# Substitutions in an antibody Fv against an acyl carrier protein

Our target was the acyl carrier protein from Pedobacter.

Its sequence: MPELNNTEIIELLRAKIADHVKIEIDQVDPARNLDEIGLSSLQAVIISGELEDVLEVEIDPMIMFENKTINEVAEKIMQLTNG

The starting Fv, numbered sequentially along each chain: VH: DVQLQESGPSLVKPSQTLSLTCSVTGDPKRVRYLSWIRKFPGNRLEYMGYVDYDGDVFYNPSLKSRISITRDTSKNQYYLDLNSVTTEDTATYYCANMRLKYWGQGTLVTVSA VL: DIVLTQSPATLSVTPGNSVSLSCRASQSEEVVIHWYQQKSHESPRLLIKANSIRVSGIPSRFSGSGSGTDFTLSINSVETEDFGMYFCQQFGGYPLTFGGGTKLEIK

The two are predicted to dock like this:
């Protein structure tokens, strides 16, 4: 199981979001409000599950609803993986 | 690969505090959040709240002044305290992980004088 | 809170026949639905996650469909072990909420 640092988690999130929303990764600003990116509720829950599988740690399926930016989501994930 | 088990008293008197323990065994990284859910007579389910591994909590606003969810990281145990109970708190109490996939067996708590 | 309305409240079926159970959300924005089975004196058992994804080990006669705010659990060729309560549960906002349930019983 790879231990990812904060930057790697941010890049993983950016890649997953870009792929699901079908936009270029350079358009996925980690400081931008997730509401503005066009991520659907279903996509958010599915991405959280994909992250859970990659990181081998439980992740709240609502994590992208309860956090405003990718930076905030990554910070929460770092807390879960480092415990 | 993950097992959850509730324990605690089955009978609590009105106005007292209901206190339950959830013990987690198996793969603890698959339970980084612990939720409490209760099922009332008549089959209504209510999500009560969670605590995560770092101690951050969410409480259902309907219970916020009465509920406390905590954990002991050294024991892999999670605790529910519900203060000032009434007969309306009679229910089967479950612990579950955040995705509500792994559930304990449930414990019936009756609130009666 | 997001209210989930399940219908019908009770559904009587002869084994071998197929049924559909409905779950509707009160908000206009989409939600994500999990479906559970609960038999007497048992814990809820997750059947379908994320609207339509069957959990490993769940028989293929169970399927989930729908999107947005209107969702269906289908059971093709009901078997005697399928009788019990069925609940939908949402991921759209906290607190997480459950529907009132549909009781599936033998006709």
């Amino acid at each position: 199981m790879p231990e990812l640092n904060n930057t790697e988690i941010i890049e993983l999130l950016r890649a997953k979001i870009a792929d699901h929303v079908k936009i270029e990764i350079d358009q996925v600003d980690p400081a931008r409000n997730l509401d503005e990116i066009g991520l659907s509720s279903l996509q958010a829950v599915i991405i959280s599950g994909e992250l859970e599988d990659v990181l081998e740690v439980e992740i709240d399926p609502m994590i992208m609803f309860e956090n405003k930016t990718i930076n905030e989501v990554a910070e929460k994930i770092m807390q879960l993986t480092n415990g | 690969d993950v097992q959850l088990q509730e324990s605690g008293p089955s009978l609590v008197k009105p106005s007292q505090t209901l206190s339950l323990t959830c013990s987690v065994t198996g793969d603890p990284k698959r339970v980084r959040y612990l939720s409490w859910i209760r099922k009332f007579p008549g089959n209504r389910l209510e999500y009560m709240g969670y605590v995560d591994y770092d101690g951050d909590v969410f409480y259902n606003p309907s219970l916020k002044s009465r509920i406390s969810i905590t954990r002991d990281t050294s024991k892999n145990q999670y605790y529910l305290d519900l203060n000032s109970v009434t007969t309306e708190d009679t229910a089967t109490y479950y612990c579950a992980n955040m995705r509500l996939k792994y559930w304990g067996q449930g414990t019936l708590v009756t609130v009666s004088a | 809170d997001i209210v989930l309305t399940q219908s019908p409240a009770t559904l009587s079926v002869t084994p071998g026949n197929s049924v559909s159970l409905s779950c509707r959300a009160s908000q206009s924005e989409e939600v994500v639905i999990h479906w559970y089975q609960q038999k007497s004196h048992e814990s809820p058992r997750l059947l379908i996650k994320a609207n339509s994804i069957r959990v490993s080990g769940i028989p293929s006669r169970f399927s989930g469909s729908g999107s947005g705010t209107d969702f269906t659990l289908s059971i093709n060729s009901v078997e005697t072990e399928d009788f019990g309560m069925y609940f939908c549960q949402q991921f759209g906002g906290y607190p997480l909420t459950f529907g009132g349930g549909t009781k599936l019983e033998i006709k």

Every structure and binding change you will meet here was predicted by a computational model, and none was measured.

## Candidate 1: L:N51G and L:G92S

Consider L:N51G with L:G92S, which worsened predicted binding relative to the starting design, our first template. (H: and L: mark the binder's heavy and light chains; target residues have no prefix.) L:N51 had grazed L42, and glycine made no lasting contact. L:G92 had brushed M62 and F65, while serine reached only M62. Such faint contacts hardly explained the decline, and we kept neither substitution.

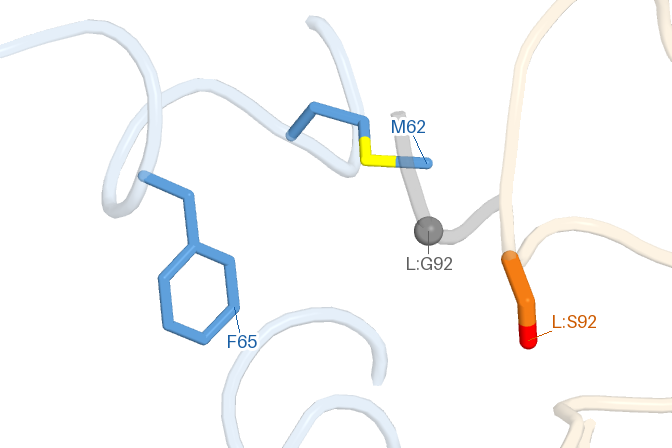
L:G92S, with the old residue in gray, the new in orange, and target residues M62 and F65 in blue. In every panel, a dashed line is a polar contact in that particular model; some don't hold up in repeat predictions, and the text doesn't count them.

## Candidate 2: H:Y33Q and H:Y53F

For predicted binding, H:Y33Q with H:Y53F was inconsequential. H:Y33 had lain against E58, I59, D60 and L80, with a backbone hydrogen bond to E58; glutamine only skimmed E58 and D60. H:M98 also lost its backbone bond to E58. But H:F53 traded G83 for Q79 and L80, and CDR-H3 gained packing against I59 and S48, which may have compensated. The template stayed as it was.

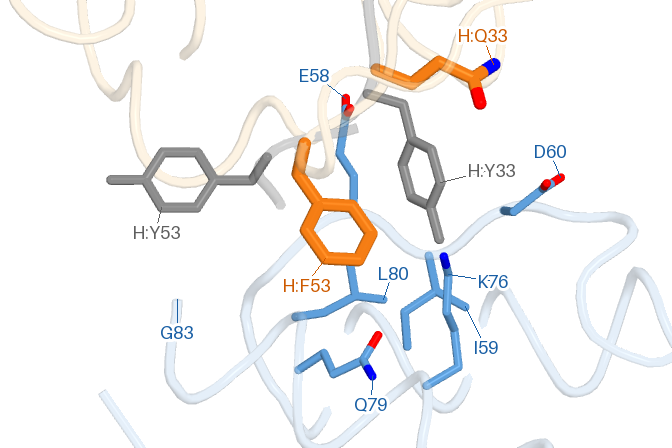
H:Y33Q and H:Y53F with target residues E58, I59, D60, Q79, L80 and G83.

## Candidate 3: H:Y33N and H:Y53T

On H:Y33N with H:Y53T, the computed verdict was an impaired binder. Asparagine preserved the backbone bond to E58 but none of the ring's packing. Threonine met L80 instead of G83, and H:R32 stopped resting against E58. Unlike the previous candidate, this one had no aromatic ring at either position, so perhaps it covered too little of the target. It was set aside.

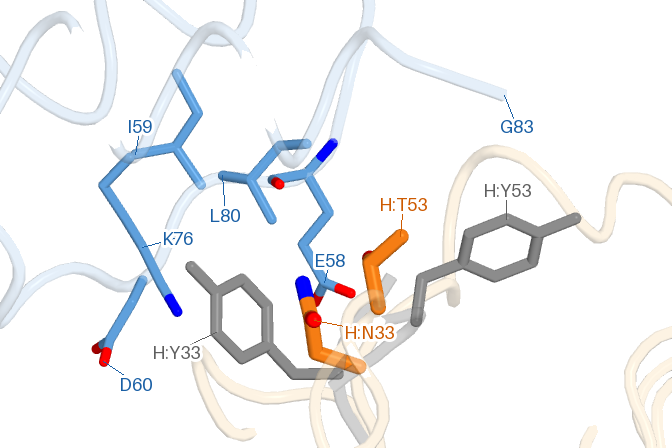
H:Y33N and H:Y53T with target residues E58, I59, D60, L80 and G83.

## Candidate 4: H:N97G and L:F91N

As far as modelled binding went, H:N97G with L:F91N was severely detrimental. In the template, H:N97 hydrogen-bonded to E58, and the ring of L:F91 sat against the nonpolar P61 and M62. Glycine has no side chain to donate a bond, and asparagine is a poor stand-in for a hydrophobic ring. Either loss could have mattered, but the variant could not be placed reliably on the target. We kept the template.

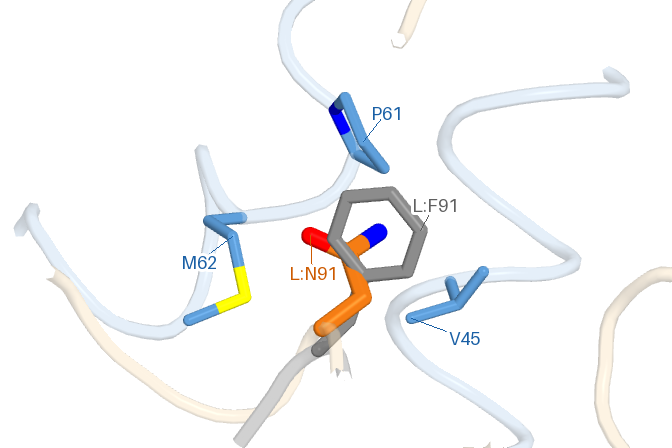
L:F91N laid onto the template's pose, with target residues V45, P61 and M62.

## Candidate 5: H:Y53S and H:M98K

Now take H:Y53S with H:M98K, which left predicted binding about where it was. Lysine held the backbone bond to E58 and formed a salt bridge with D60, giving up methionine's packing against E58 and P61. Serine lost G83 and merely brushed L80. Elsewhere, H:R99 gained a backbone bond to E58, while H:D52 lost its salt bridge to K76 and L:Y94 its hydrogen bond to D60. Gains and losses apparently balanced, and neither substitution went forward.

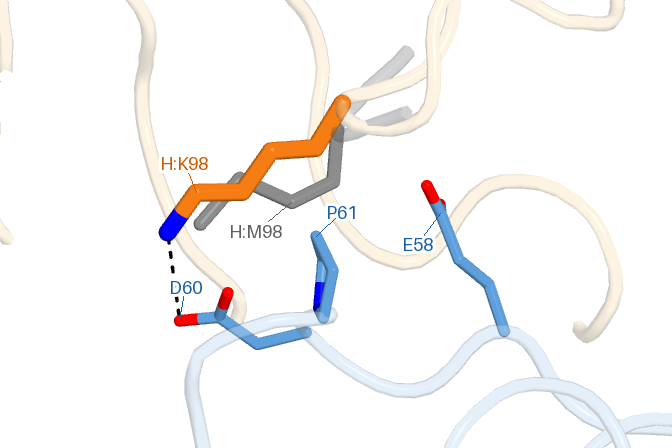
H:M98K with target residues E58, D60 and P61.

## Candidate 6: H:K29L and L:L96A

For binding to the target, H:K29L with L:L96A was predicted to be beneficial. H:K29 had held E58 through a bond between the two backbones. Leucine kept that and added hydrophobic contact with V57. Alanine gave up only a glancing touch on M62. H:R99 exchanged its bond to the S48 backbone for one to E58, and the light chain lost some contact with M62 and D60. The V57 packing was a plausible reason for the gain, though the pair was never separated. This became the template.

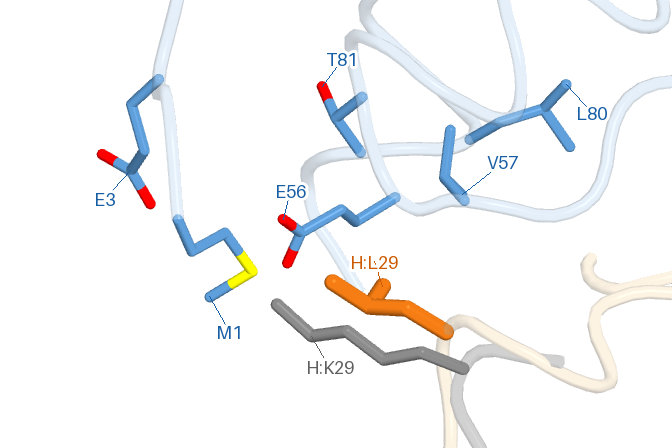
H:K29L with target residues including E56, V57, L80 and T81.

## Candidate 7: H:Y53I and H:R99E

Next came H:Y53I with H:R99E, and the prediction was a badly impaired binder. Look at what H:R99 had been doing: a salt bridge to target E52, hydrogen bonds to S48, E58 and I59, and packing against P61. Glutamate would put a negative charge beside E52, so repulsion was a reasonable suspect. Isoleucine also removed the tyrosine that had bonded to the N82 backbone. With no trustworthy pose to inspect, we could not divide the blame. The template stood.

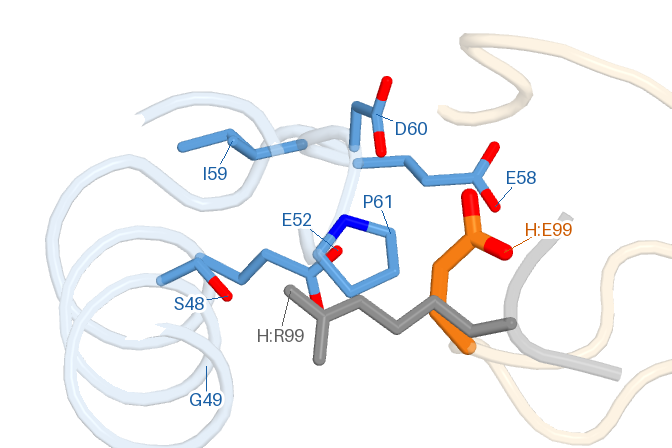
H:R99E laid onto the template's pose, with target residues S48, E52, E58, I59 and P61.

## Candidate 8: H:M98I and H:R99W

In terms of expected binding, H:M98I with H:R99W was neutral. Isoleucine retained methionine's contacts and added packing against E58. Tryptophan gave up the salt bridge and the bonds to S48 and E58, yet still hydrogen-bonded to target E52 and the I59 backbone, and its broad ring reached V45 and G49. L:Y94 also regained its bond to D60. These additions may have offset the lost charge pairing. We kept the template.

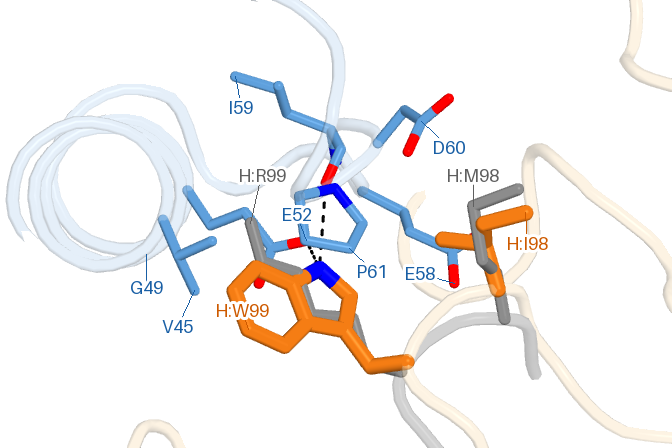
H:M98I and H:R99W with target residues V45, G49, E52, E58, I59, D60 and P61.

## Candidate 9: H:D52E and L:Y94H

Consider next H:D52E with L:Y94H, which improved predicted binding. In this template, H:D52 had no stable partner. Glutamate, one methylene longer, formed a salt bridge with K76. Histidine swapped a faint contact with D60 for a faint one with E66. H:R99 recovered its bond to the S48 backbone and L:F91 its contact with M62, while H:Y33 lost I59. The longer reach may have helped, but we could not credit it alone. Both substitutions entered the template.

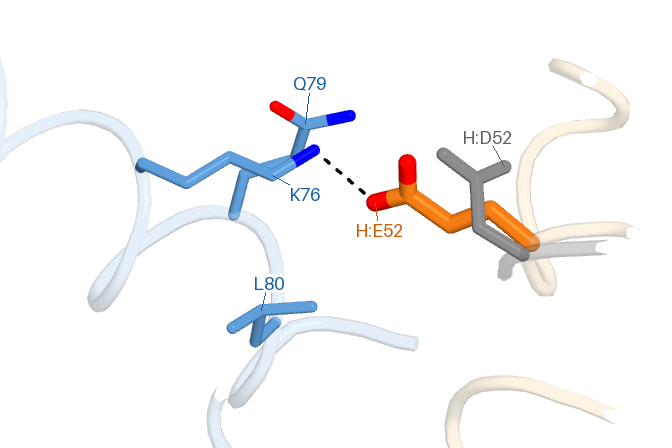
H:D52E with target residues K76, Q79 and L80.

## Candidate 10: H:E52D and H:R99W

For computed binding, H:E52D with H:R99W was very harmful. You might suspect that the shorter acid lost K76, but that salt bridge survived. Tryptophan behaved much as before, covering the helix from V45 to target E52 while forfeiting arginine's salt bridge and its bonds to S48 and E58. The contacts did not explain so large a drop. The template was unchanged.

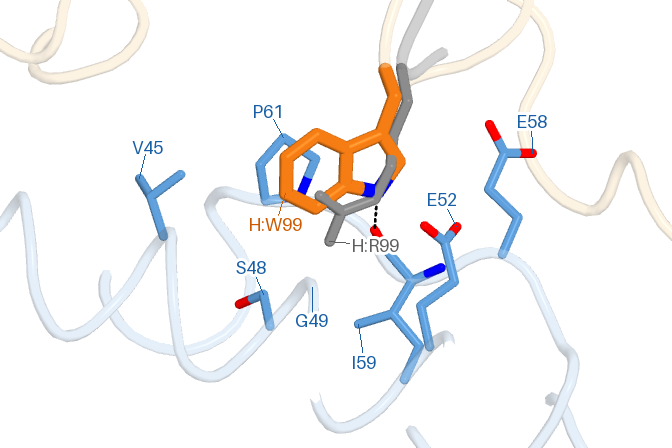
H:R99W with target residues V45, S48, G49, E52, E58, I59 and P61.

## Candidate 11: H:R99W and L:G92L

The variant carrying H:R99W and L:G92L was modelled as an equivalent binder. Tryptophan again exchanged polar contacts for wider packing. Where L:G92 had only grazed M62, leucine settled against both M62 and F65, a natural hydrophobic match, and H:D54 gained a salt bridge to K76. Those gains may have masked a cost of losing arginine. The candidate did not replace the template.

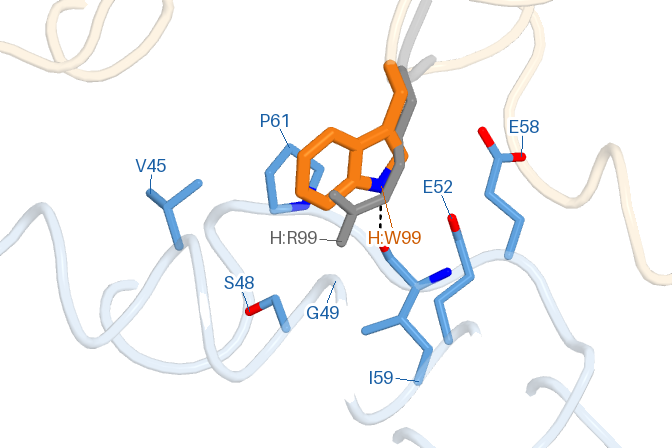
H:R99W beside target residues V45, S48, G49, E52, I59 and P61.

## Candidate 12: L:E30L and L:N51D

As far as predicted binding went, L:E30L with L:N51D was neutral. L:E30 had lightly touched S41, and leucine lightly touched S41 and M62. L:D51 skimmed L42 just as asparagine had. Both positions seemed too loosely engaged for these changes in charge to count, and we carried neither forward.

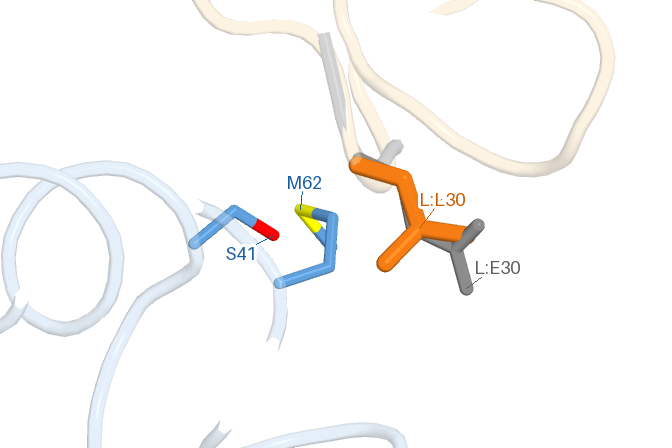
L:E30L with target residues S41 and M62.

## Candidate 13: H:M98I and L:G92L

Now consider H:M98I with L:G92L, which strengthened predicted binding. Isoleucine kept the backbone bond to E58 and the contact with D60, and leaned on E58 in place of P61. Leucine again covered M62 and F65. The added nonpolar contact plausibly outweighed the loss of H:R99's backbone bond to E58. Recall that each substitution had come out neutral alongside H:R99W, which suggested, without proving, that tryptophan had cancelled their benefit. This pair joined the template.

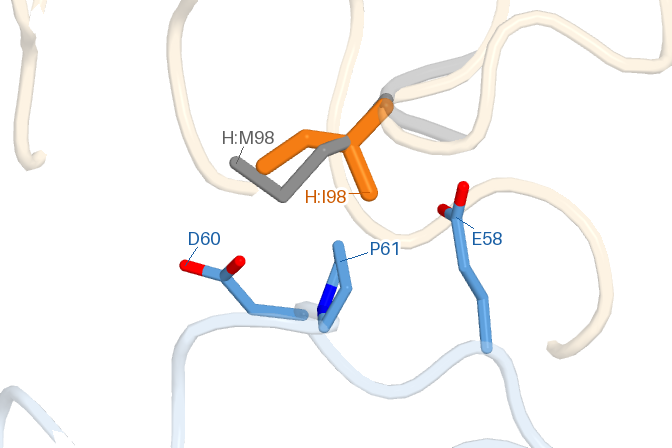
H:M98I with target residues E58, D60 and P61.

## Candidate 14: H:L29G and H:R99W

For modelled binding, H:L29G with H:R99W was harmful. Glycine only brushed M1 and V57, losing leucine's packing and its backbone bond to E58, although neighboring H:R30 took over both roles. H:R32 lost packing against E58, H:Y53 lost a bond to G83, and tryptophan once more lacked the salt bridge. A looser CDR-H1, the missing charge, or both could have been responsible. We kept the template.

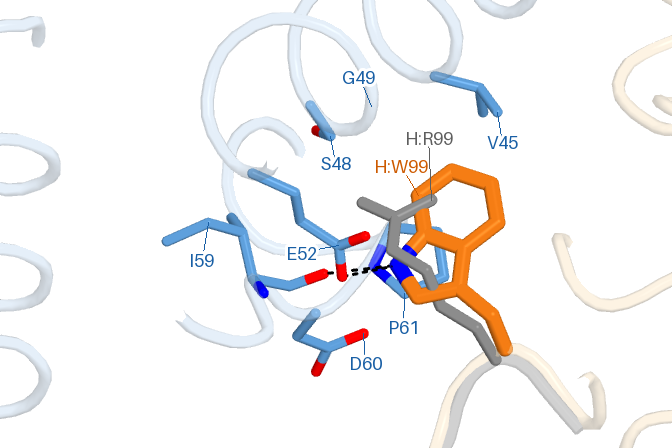
H:R99W among target residues V45, S48, G49, E52, I59, D60 and P61.

## Candidate 15: H:V31R and H:I98N

On H:V31R with H:I98N, the predicted verdict was a much weaker binder. H:V31 had scarcely met E58, whereas H:I98 had fitted against E58 and D60. Asparagine may have spoiled that fit, or the long arginine may have disturbed CDR-H1; no dependable pose emerged to tell us. Neither substitution was kept.

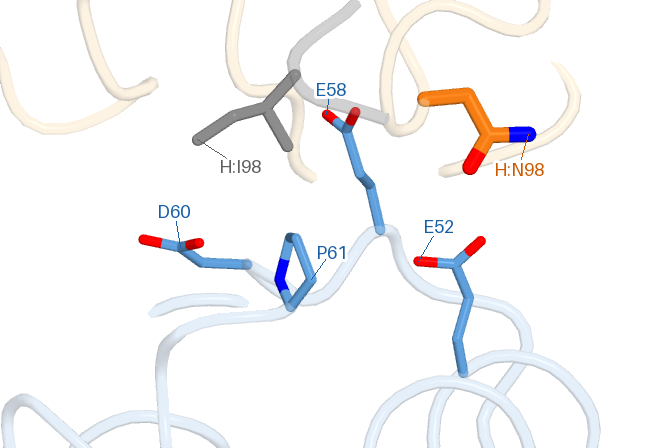
H:I98N laid onto the template's pose, with target residues E52, E58, D60 and P61.

## The resulting design and what this target wanted

The best design overall was candidate 13, predicted to bind far better than the start, with a confidently modelled interface. It carried H:K29L, H:D52E, H:M98I, L:G92L, L:Y94H and L:L96A.

Its sequence: VH: DVQLQESGPSLVKPSQTLSLTCSVTGDPLRVRYLSWIRKFPGNRLEYMGYVEYDGDVFYNPSLKSRISITRDTSKNQYYLDLNSVTTEDTATYYCANIRLKYWGQGTLVTVSA VL: DIVLTQSPATLSVTPGNSVSLSCRASQSEEVVIHWYQQKSHESPRLLIKANSIRVSGIPSRFSGSGSGTDFTLSINSVETEDFGMYFCQQFLGHPATFGGGTKLEIK

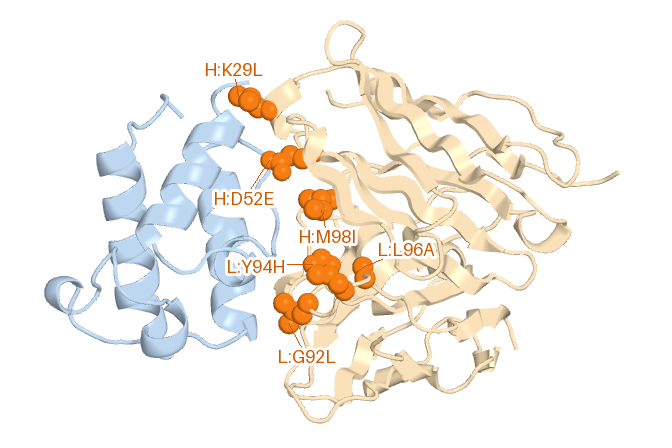
The whole final complex, with the target in pale blue, the binder in pale orange, and side chains that differ from the start as orange spheres.

So what did the predictions favor? At the center, they favored a hydrogen-bond network around target E58, built from the backbones of H:L29, H:R32, H:Y33 and H:I98 and the side chain of H:N97. Around it they favored substantial packing: leucine at H:29 against V57, tyrosine at H:33 against D60 and L80, and isoleucine at H:98 against E58 and D60. Complementary charges flanked this center, with H:R99 facing target E52 and H:E52 facing K76. From the light chain they favored hydrophobic side chains: L:V32 on L42 and V45, L:F91 on P61, and L:L92 on M62 and F65.

Because substitutions came in pairs, the warnings were tentative. The predictions went against candidates that put an acid at H:99, glycine at H:29 or H:97, asparagine at H:98 or L:91, or small polar residues at both H:33 and H:53. Tryptophan at H:99 touched more target residues than arginine, yet it never appeared in a candidate predicted to bind better than its template.